User: The target is the Helix-turn-helix type 11 domain-containing protein from candidate division MSBL1.
Target sequence: MKKRQILNALKNADKPLTIKELSEETDISISSLRMDLYRLQEEGEVESREEQGDLRWKIKVSTSIEEKYEKMSKNIHRD
Starting binder, a nanobody numbered straight along its chain: QVQLQESGGGLVQPGGSLRLSCAASGFTSDIEFMRWYRQAPGEEREFVAFIDWNGGYKNYADSVKGRFTISRDNGKNTLYLQMNSLKPEDTAVYFCVARDLYLNDSWGQGTQVTVSS

Predicted structure:
Amino acid sequence: MKKRQILNALKNADKPLTIKELSEETDISISSLRMDLYRLQEEGEVESREEQGDLRWKIKVSTSIEEKYEKMSKNIHRD
Amino acid sequence: QVQLQESGGGLVQPGGSLRLSCAASGFTSDIEFMRWYRQAPGEEREFVAFIDWNGGYKNYADSVKGRFTISRDNGKNTLYLQMNSLKPEDTAVYFCVARDLYLNDSWGQGTQVTVSS
């Protein structure tokens, strides 16, 4: 699995990407990319939403845990 | 090719419930997502519900939120629509649709739901 390449493409995008757009950005085949994306979603790294008739992917923003960490202003998030 | 067949439609009183099924066959591993649409006589087709490949993401039309639930059966390639608190406005032919990874849509033949007061 090409986890780092996928996450970097999603982080560098200014908007959520379709699997086709992500395939073009990473040069990973669509069939392989589907498996990696659903694995990353299960691991809590990415999420998907339906937008304008397509399924789009982005880096997952944590929920209440992210809000707690933002309030603490931890040094790990200041690198 | 994906082939779709709906079932489970029928006649029901207002406030009643139905569960629609959509059996998928053929190259079902190529499916990216599935939807339910409906069409009443003289109306355009209306989006009802959306589900992604593994069921991790779902979405609904505002008119059915809280009443309808889309789901799929693991490994059986069957899509469901649980319809609760049915209203006369829900009367329509209901279609399941699959979009594959190559942007092809496959449609079922439809199943009639009639909510009669």
Structures and outcomes alike are computed by a model here, and no experiment has checked them. Trial 1 makes the edit R99T in CDR3. Tell me plainly whether R99T is predicted to help or harm the binder's binding.

Advisor: It is predicted to harm it, so the starting design remains the parent sequence. Contacts can't explain why, because the model finds no reliable placement for either version. What is certain is the chemistry: threonine is shorter than arginine and has no positive charge, and that loss may matter.

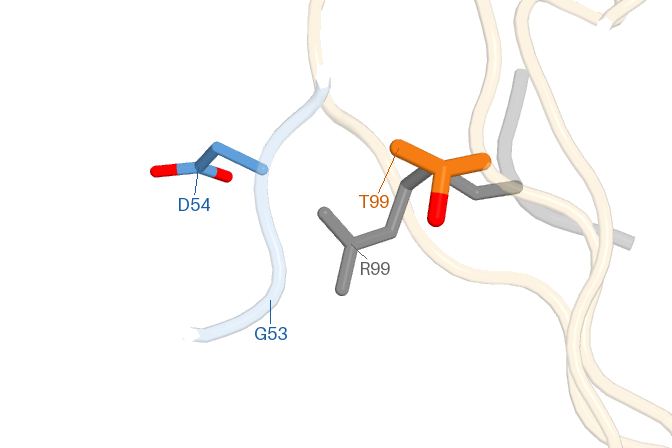
Close-up of R99T, with the old side chain gray, the new one orange and the target's G53 and D54 blue. Throughout, dashed lines are the polar contacts of just the one model drawn; some don't hold up in repeat predictions, and the text doesn't count them.

User: Trial 2 stays in CDR3 with L101F. Does the L101F variant outperform the parent sequence in predicted binding?

Advisor: Yes, it is predicted to outperform it, and it becomes the new parent sequence. L101 had no dependable modelled contacts. F101 now rests against the target's I19, R34 and Y38. A plausible reason is that the larger, aromatic side chain covers more of this mixed surface of aliphatic, charged and aromatic residues than leucine could.

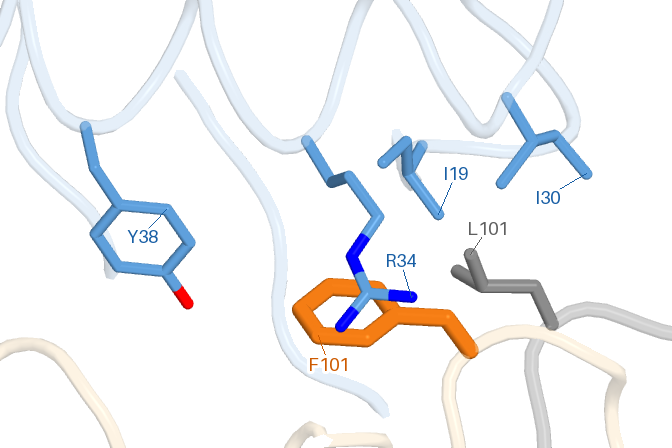
Close-up of L101F beside the target's I19, I30, R34 and Y38.

User: Trial 3 joins a CDR1 edit to a CDR2 edit, D30E + F50T. Would that be a predicted gain or a loss for binding to the target?

Advisor: A large predicted loss, so the parent sequence is unchanged. In the parent, D30 forms a salt bridge with the target's R34, and F50 lies against the target's E50, D54 and L55. With both edits the model no longer settles on a binding position. Glutamate keeps the negative charge while threonine gives up a large aromatic ring, so F50T may be the costlier half, but this trial can't separate them.

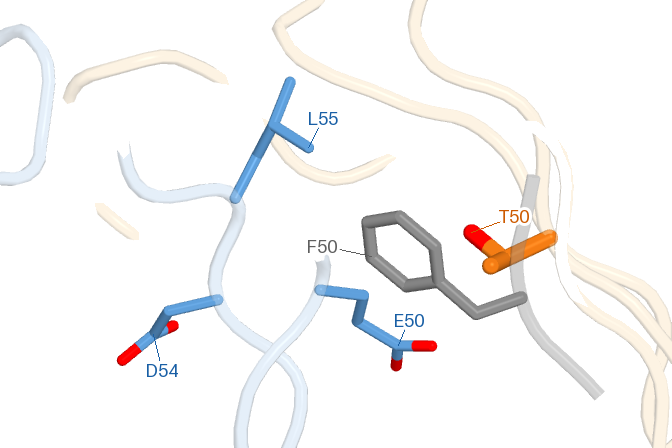
Close-up of F50T beside the target's E50, D54 and L55.

User: Trial 4 is D30Y + N59L, again one edit in CDR1 and one in CDR2. Any predicted binding penalty?

Advisor: Yes, a large one, and the parent sequence stands. D30 has its salt bridge with the target's R34, and N59 hydrogen-bonds to the target's E50. The variant's placement is too uncertain to read contacts from. Tyrosine can't supply the charge and leucine can't form a side-chain hydrogen bond, so losing both polar links may be the reason. The share owed to each edit is unknown.

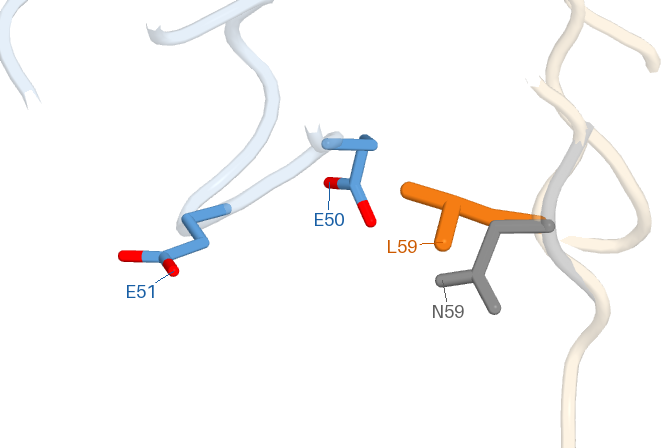
Close-up of N59L beside the target's E50 and E51, with the variant laid onto the parent's pose.

User: Trial 5 makes G55Y in CDR2. Tell me plainly: is G55Y predicted to help or harm binding?

Advisor: To harm it, so the parent sequence is kept. G55 has only marginal contact with the target's Y38 and Q41, and the tyrosine variant has no trustworthy pose. Glycine has no side chain and tyrosine has a big one, so the loop may lack room for it in this particular sequence.

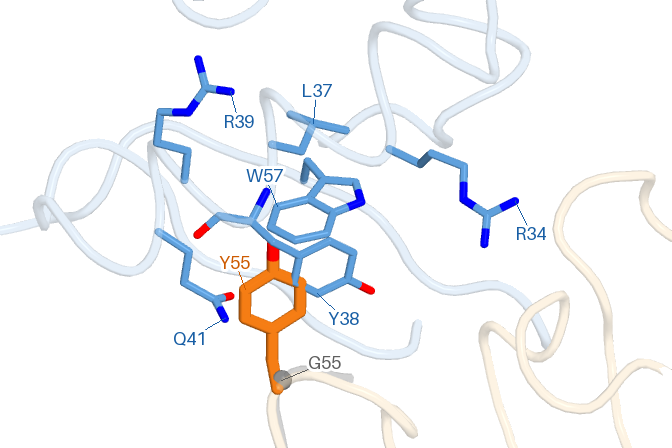
Close-up of G55Y beside the target's R34, L37, Y38, R39, Q41 and W57, with the variant laid onto the parent's pose.

User: Trial 6 tries R35Q + N54V, in CDR1 and CDR2. Does that variant outperform the parent sequence in the predictions?

Advisor: No, it is predicted to do far worse, and the parent sequence carries on. The side chain of R35 hydrogen-bonds to the backbone of the target's G53, while N54 sits against the target's Y38. Neither contact can be traced in the variant, whose position is unresolved. Glutamine is shorter than arginine and uncharged, and valine is less polar than asparagine. Either change could contribute.

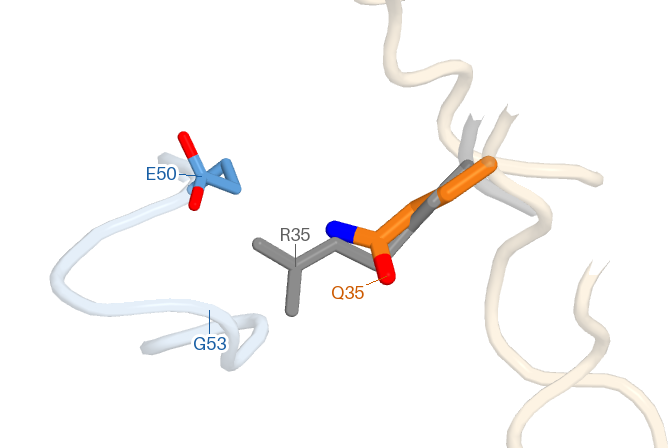
Close-up of R35Q beside the target's E50 and G53.

User: Trial 7 returns to CDR1 with D30G alone. Is that a predicted gain or a loss?

Advisor: Neither one; the two are predicted to bind about equally, and the parent sequence keeps D30. The salt bridge from D30 to the target's R34 disappears, but the modelled pose shifts and the binder's E32 forms one with R34 instead. F47 also gains contact with the target's E50, and Y57 with its L55. Against that, S29 loses a backbone hydrogen bond to R34, E32 leaves L55, and D52 loses its hydrogen bond to Y38. One acidic residue apparently can stand in for another here.

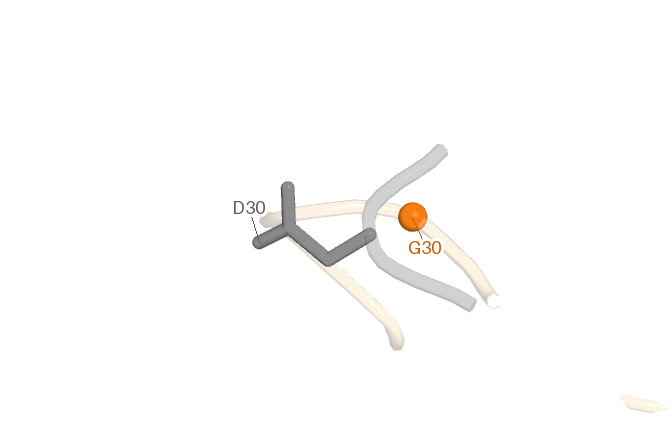
Close-up of D30G with the old binder laid onto the new pose; no target residue is close enough to be drawn.

User: Trial 8 combines D52A in CDR2 with F101L in CDR3. Any predicted penalty for binding?

Advisor: Yes, a penalty, so the parent sequence stays. D52 hydrogen-bonds to the target's Y38 and touches its L55; A52 keeps only L55. L101 reaches the target's I19, I30 and R34 but loses the Y38 contact that F101 had. Elsewhere I31 gains a backbone hydrogen bond to R34, while D30 loses its salt bridge with R34 and N59 its hydrogen bond to E50. The lost polar links may outweigh what is gained, though the two edits can't be untangled.

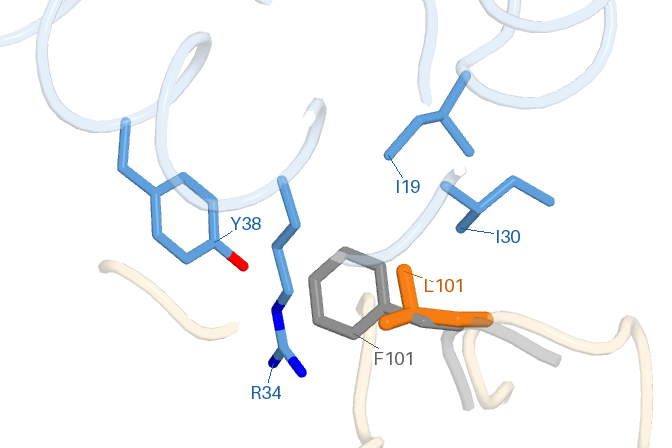
Close-up of F101L beside the target's I19, I30, R34 and Y38.

User: Trial 9 is F50H + R99S, in CDR2 and CDR3. Tell me plainly whether the pair is predicted to help or harm.

Advisor: It is predicted to harm binding badly, and the parent sequence remains. F50 covers the target's E50, D54 and L55, and R99 forms a salt bridge with that same D54. The variant yields no clear binding position. Histidine is smaller and more polar than phenylalanine, and serine has no charge to offer D54, so both losses may fall on one patch.

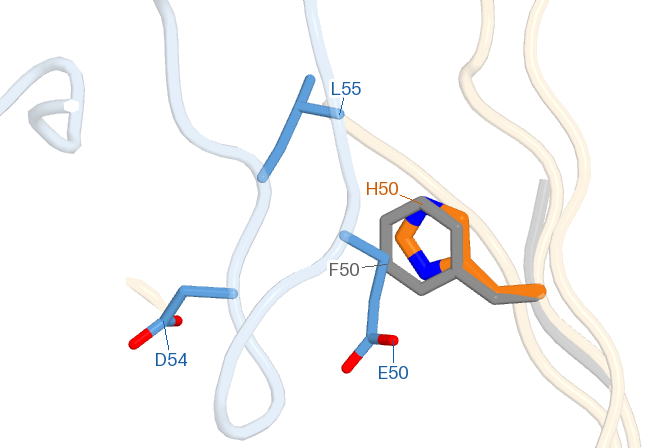
Close-up of F50H beside the target's E50, D54 and L55, with the variant laid onto the parent's pose.

User: Trial 10 pairs E32N in CDR1 with D52R in CDR2. Does it outperform the parent sequence, as predicted?

Advisor: No, it falls far short in the predictions, leaving the parent sequence in place. E32 lies against the target's L55, and D52 touches both Y38 and L55, with a hydrogen bond to Y38. No pose for the variant is convincing. The pair removes two negative charges and adds a positive one close to the target's R34, which may be unfavorable; which edit does more is unresolved.

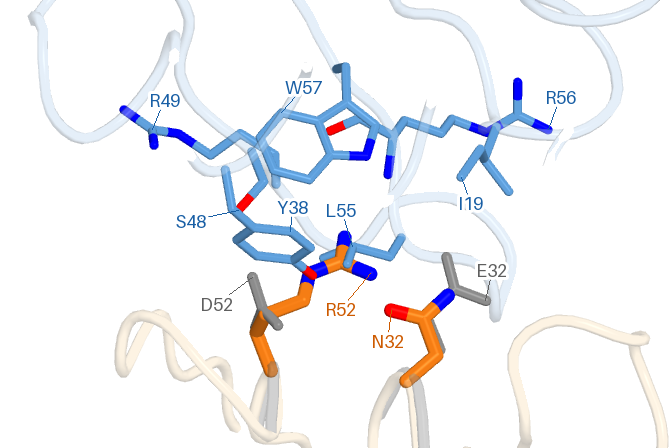
Close-up of D52R and E32N beside the target's I19, Y38, S48, R49, L55, R56 and W57, with the variant laid onto the parent's pose.

User: Trial 11 is R35G + Y57W, in CDR1 and CDR2. Would that be a predicted gain or a loss?

Advisor: A large predicted loss; the parent sequence is retained. R35 holds the backbone of the target's G53 through its side chain. Y57 rests on the target's R49 and E50, and its side chain hydrogen-bonds to the backbone of E50. The variant can't be placed with confidence. Glycine has no side chain to replace arginine's, which may be part of the cost, but the bulkier tryptophan could matter too.

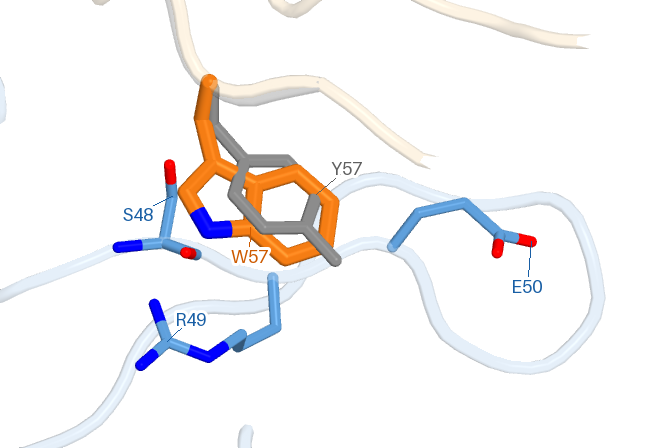
Close-up of Y57W beside the target's S48, R49 and E50, with the variant laid onto the parent's pose.

User: Trial 12 keeps Y57W but uses threonine at the other position: R35T + Y57W. Any predicted penalty this time?

Advisor: Yes, again a large one, and the parent sequence is unchanged. The contacts at stake are the same, R35 with G53 and Y57 with R49 and E50, and again the model commits to no pose. Threonine is polar but much shorter than arginine, so it may not replace that reach. Because Y57W is in both trials, they can't show which position is to blame.

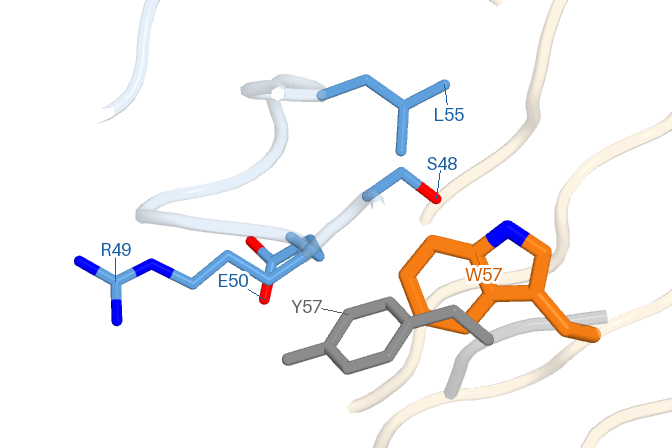
Close-up of Y57W beside the target's S48, R49, E50 and L55.

User: Trial 13 changes a single CDR2 residue, F50Q. Tell me plainly: predicted help or harm?

Advisor: Serious harm, so the parent sequence keeps F50. This phenylalanine spans the target's E50, D54 and L55, and with glutamine the predicted placement is lost. With no second edit to share the blame, the result points at position 50 itself. Glutamine is polar and not aromatic, so it probably can't replace the ring's nonpolar surface.

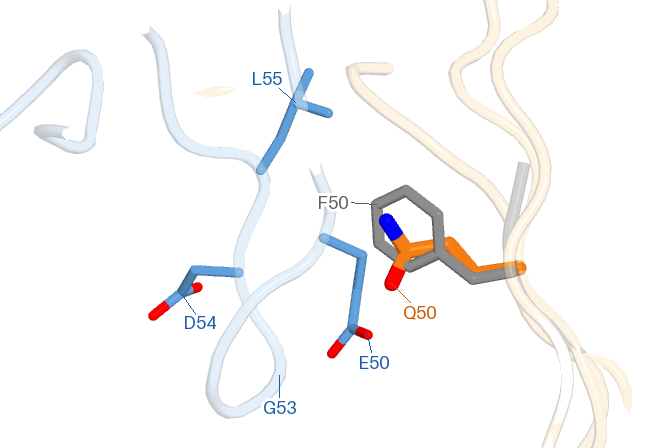
Close-up of F50Q beside the target's E50, G53, D54 and L55, with the variant laid onto the parent's pose.

User: Trial 14 is F33A in CDR1, also alone. Does F33A outperform the parent sequence in predicted binding?

Advisor: No, it is predicted to underperform, and the parent sequence holds. F33 sits against the target's D54 and L55, near the patch that F50 covers. The alanine version has no dependable pose. Alanine is far smaller, so the likely cost is lost contact area.

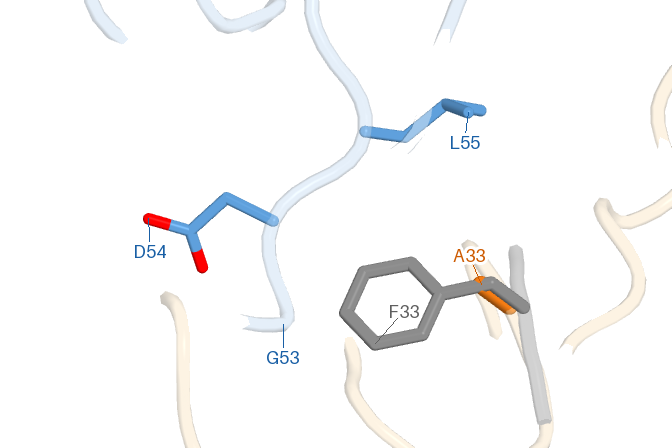
Close-up of F33A beside the target's G53, D54 and L55.

User: Trial 15 combines two CDR2 edits, D52A + G55Y. Predicted gain or loss?

Advisor: A predicted gain, and this variant becomes the parent sequence. A52 makes no lasting contact, so D52's links to the target's Y38 and L55 go. Y55 now lies against Y38 and Q41 and hydrogen-bonds to S48. E32 picks up R34 through a salt bridge and Y38 through a hydrogen bond, and F47 meets E50. S29 and D30 let go of R34, and E32 leaves L55. G55Y alone was predicted to be harmful, so the smaller alanine may give the tyrosine room.

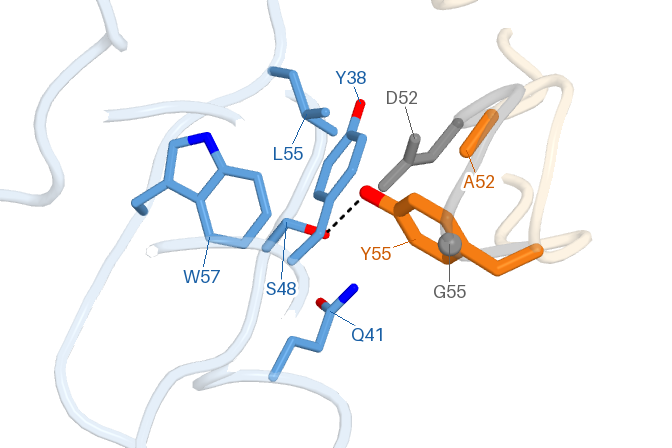
Close-up of G55Y and D52A beside the target's Y38, Q41, S48, L55 and W57.

User: Trial 16 starts from there with E32L + Y55E, in CDR1 and CDR2. Any predicted penalty?

Advisor: Yes, a heavy one, so the parent sequence keeps E32 and Y55. E32 has its salt bridge with the target's R34 and its hydrogen bond to Y38; Y55 has Y38, Q41 and S48. The variant shows no settled position. Leucine cannot pair with R34's charge, and glutamate lacks tyrosine's ring. Both may hurt, in unknown proportion.

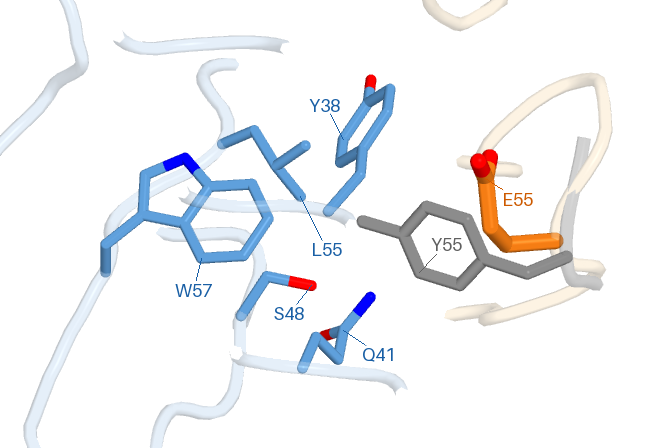
Close-up of Y55E beside the target's Y38, Q41, S48, L55 and W57, with the variant laid onto the parent's pose.

User: Trial 17 puts valine at two CDR2 positions, Y55V + Y57V. Tell me plainly whether that is predicted to help or harm.

Advisor: It is predicted to help, and it becomes the parent sequence. V55 keeps Y38, adds the target's L55 and W57, and makes a backbone hydrogen bond to Q41, though the link to S48 is gone. V57 touches S48, R49 and L55 but gives up Y57's contact with E50, including the hydrogen bond to its backbone. F50 gains D54 and N59 gains E50. Two compact, nonpolar side chains may let the loop sit better here, but the trial doesn't divide the credit.

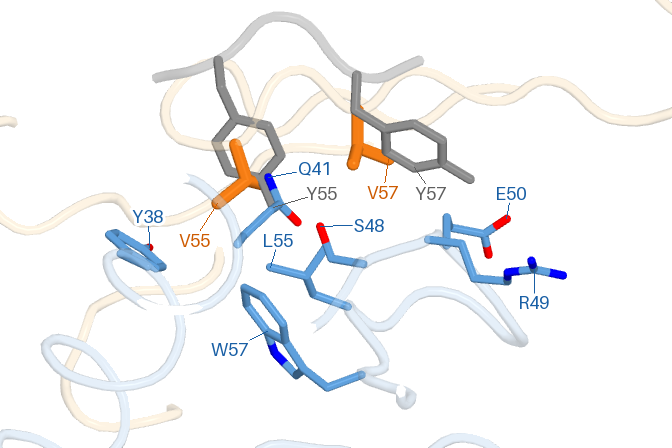
Close-up of Y55V and Y57V beside the target's Y38, Q41, S48, R49, E50, L55 and W57.

User: Trial 18 reverses one of those, V57Y. Does it outperform the parent sequence in the predictions?

Advisor: No, it is predicted to be far worse, and V57 stays in the parent sequence. Y57 recovers the hydrogen bond to the backbone of the target's E50 and still touches R49, but S48 and L55 are lost. F50 also loses G53 and D54, and V55 loses Y38. With V55 alongside, tyrosine's bulk may disturb its neighbors, and one hydrogen bond doesn't seem to make up for that.

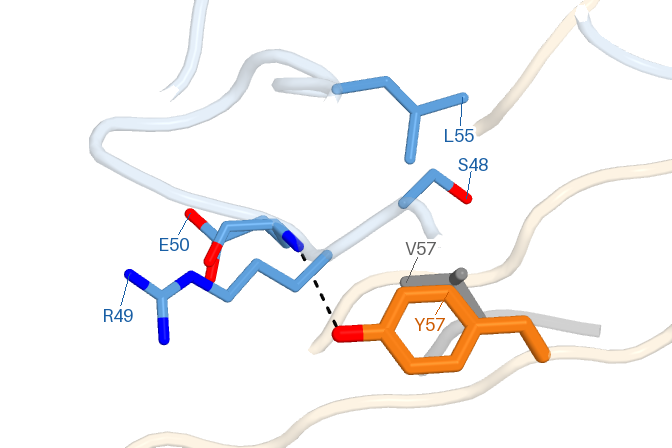
Close-up of V57Y beside the target's S48, R49, E50 and L55.

User: Trial 19 is F33G + F101L, in CDR1 and CDR3. Predicted gain or loss?

Advisor: A large predicted loss, leaving the parent sequence as it was. F33 covers the target's D54 and L55; F101 lies on R34 and also makes a backbone hydrogen bond to it. Neither contact survives in a pose the model trusts. Both edits remove an aromatic ring, a likely shared cause, though their separate effects are not shown.

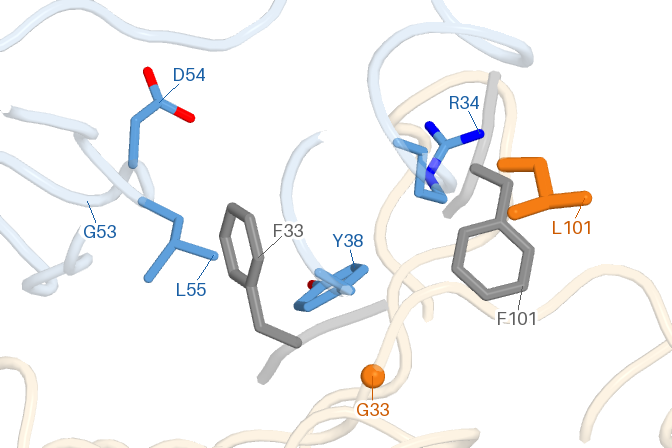
Close-up of F101L and F33G beside the target's R34, Y38, G53, D54 and L55.

User: Which sequence is best overall, and how does it compare with the start?

Advisor: The variant from trial 17 is the overall best. It carries D52A, G55V, Y57V and L101F relative to the start and is predicted to bind far better, with moderate confidence in its modelled interface.
Final sequence: QVQLQESGGGLVQPGGSLRLSCAASGFTSDIEFMRWYRQAPGEEREFVAFIAWNVGVKNYADSVKGRFTISRDNGKNTLYLQMNSLKPEDTAVYFCVARDFYLNDSWGQGTQVTVSS

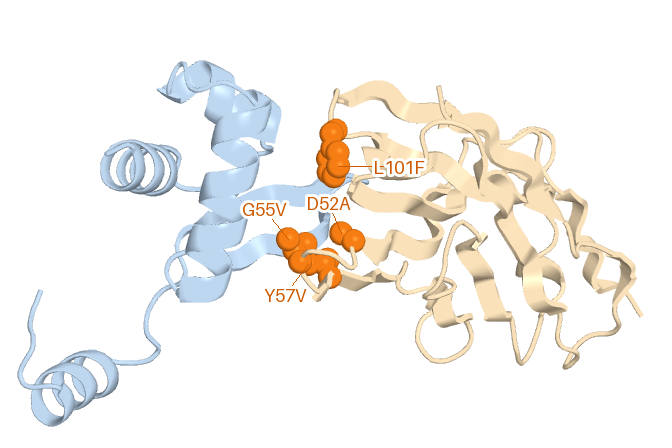
The whole final complex, with the target pale blue, the binder pale orange and the side chains that differ from the start shown as orange spheres.

User: So what does this target want from a binder?

Advisor: The predictions favor an aromatic patch first. F50 and F33 cover the target's D54 and L55, and each loses out when replaced alone, F50 most severely. F101 is favored over leucine beside R34, clearly so in the single edit L101F.

Charge should be matched around that patch. An acidic residue facing the target's R34 looks useful: E32 does this in the final design, and D30 proved replaceable by glycine when E32 could take over. R99 pairs with D54, and losing its positive charge was unfavorable even in the single edit. R35, which holds G53, and N59, which bonds to E50, also look worth keeping, but they were changed only alongside other residues.

In CDR2, the predictions favor small, nonpolar side chains: A52, V55 and V57. Context matters, since tyrosine at 55 was unfavorable beside D52 but part of a gain beside A52. With V55 present, valine at 57 is strongly favored over tyrosine. L103 touches K20 and I30 but was never varied, so its importance is open.

What to avoid is polar or shrunken replacements at F50 and F33, and loss of charge at R99. Removing E32's charge or putting glutamate at 55 also looks risky, though those two were tested only together.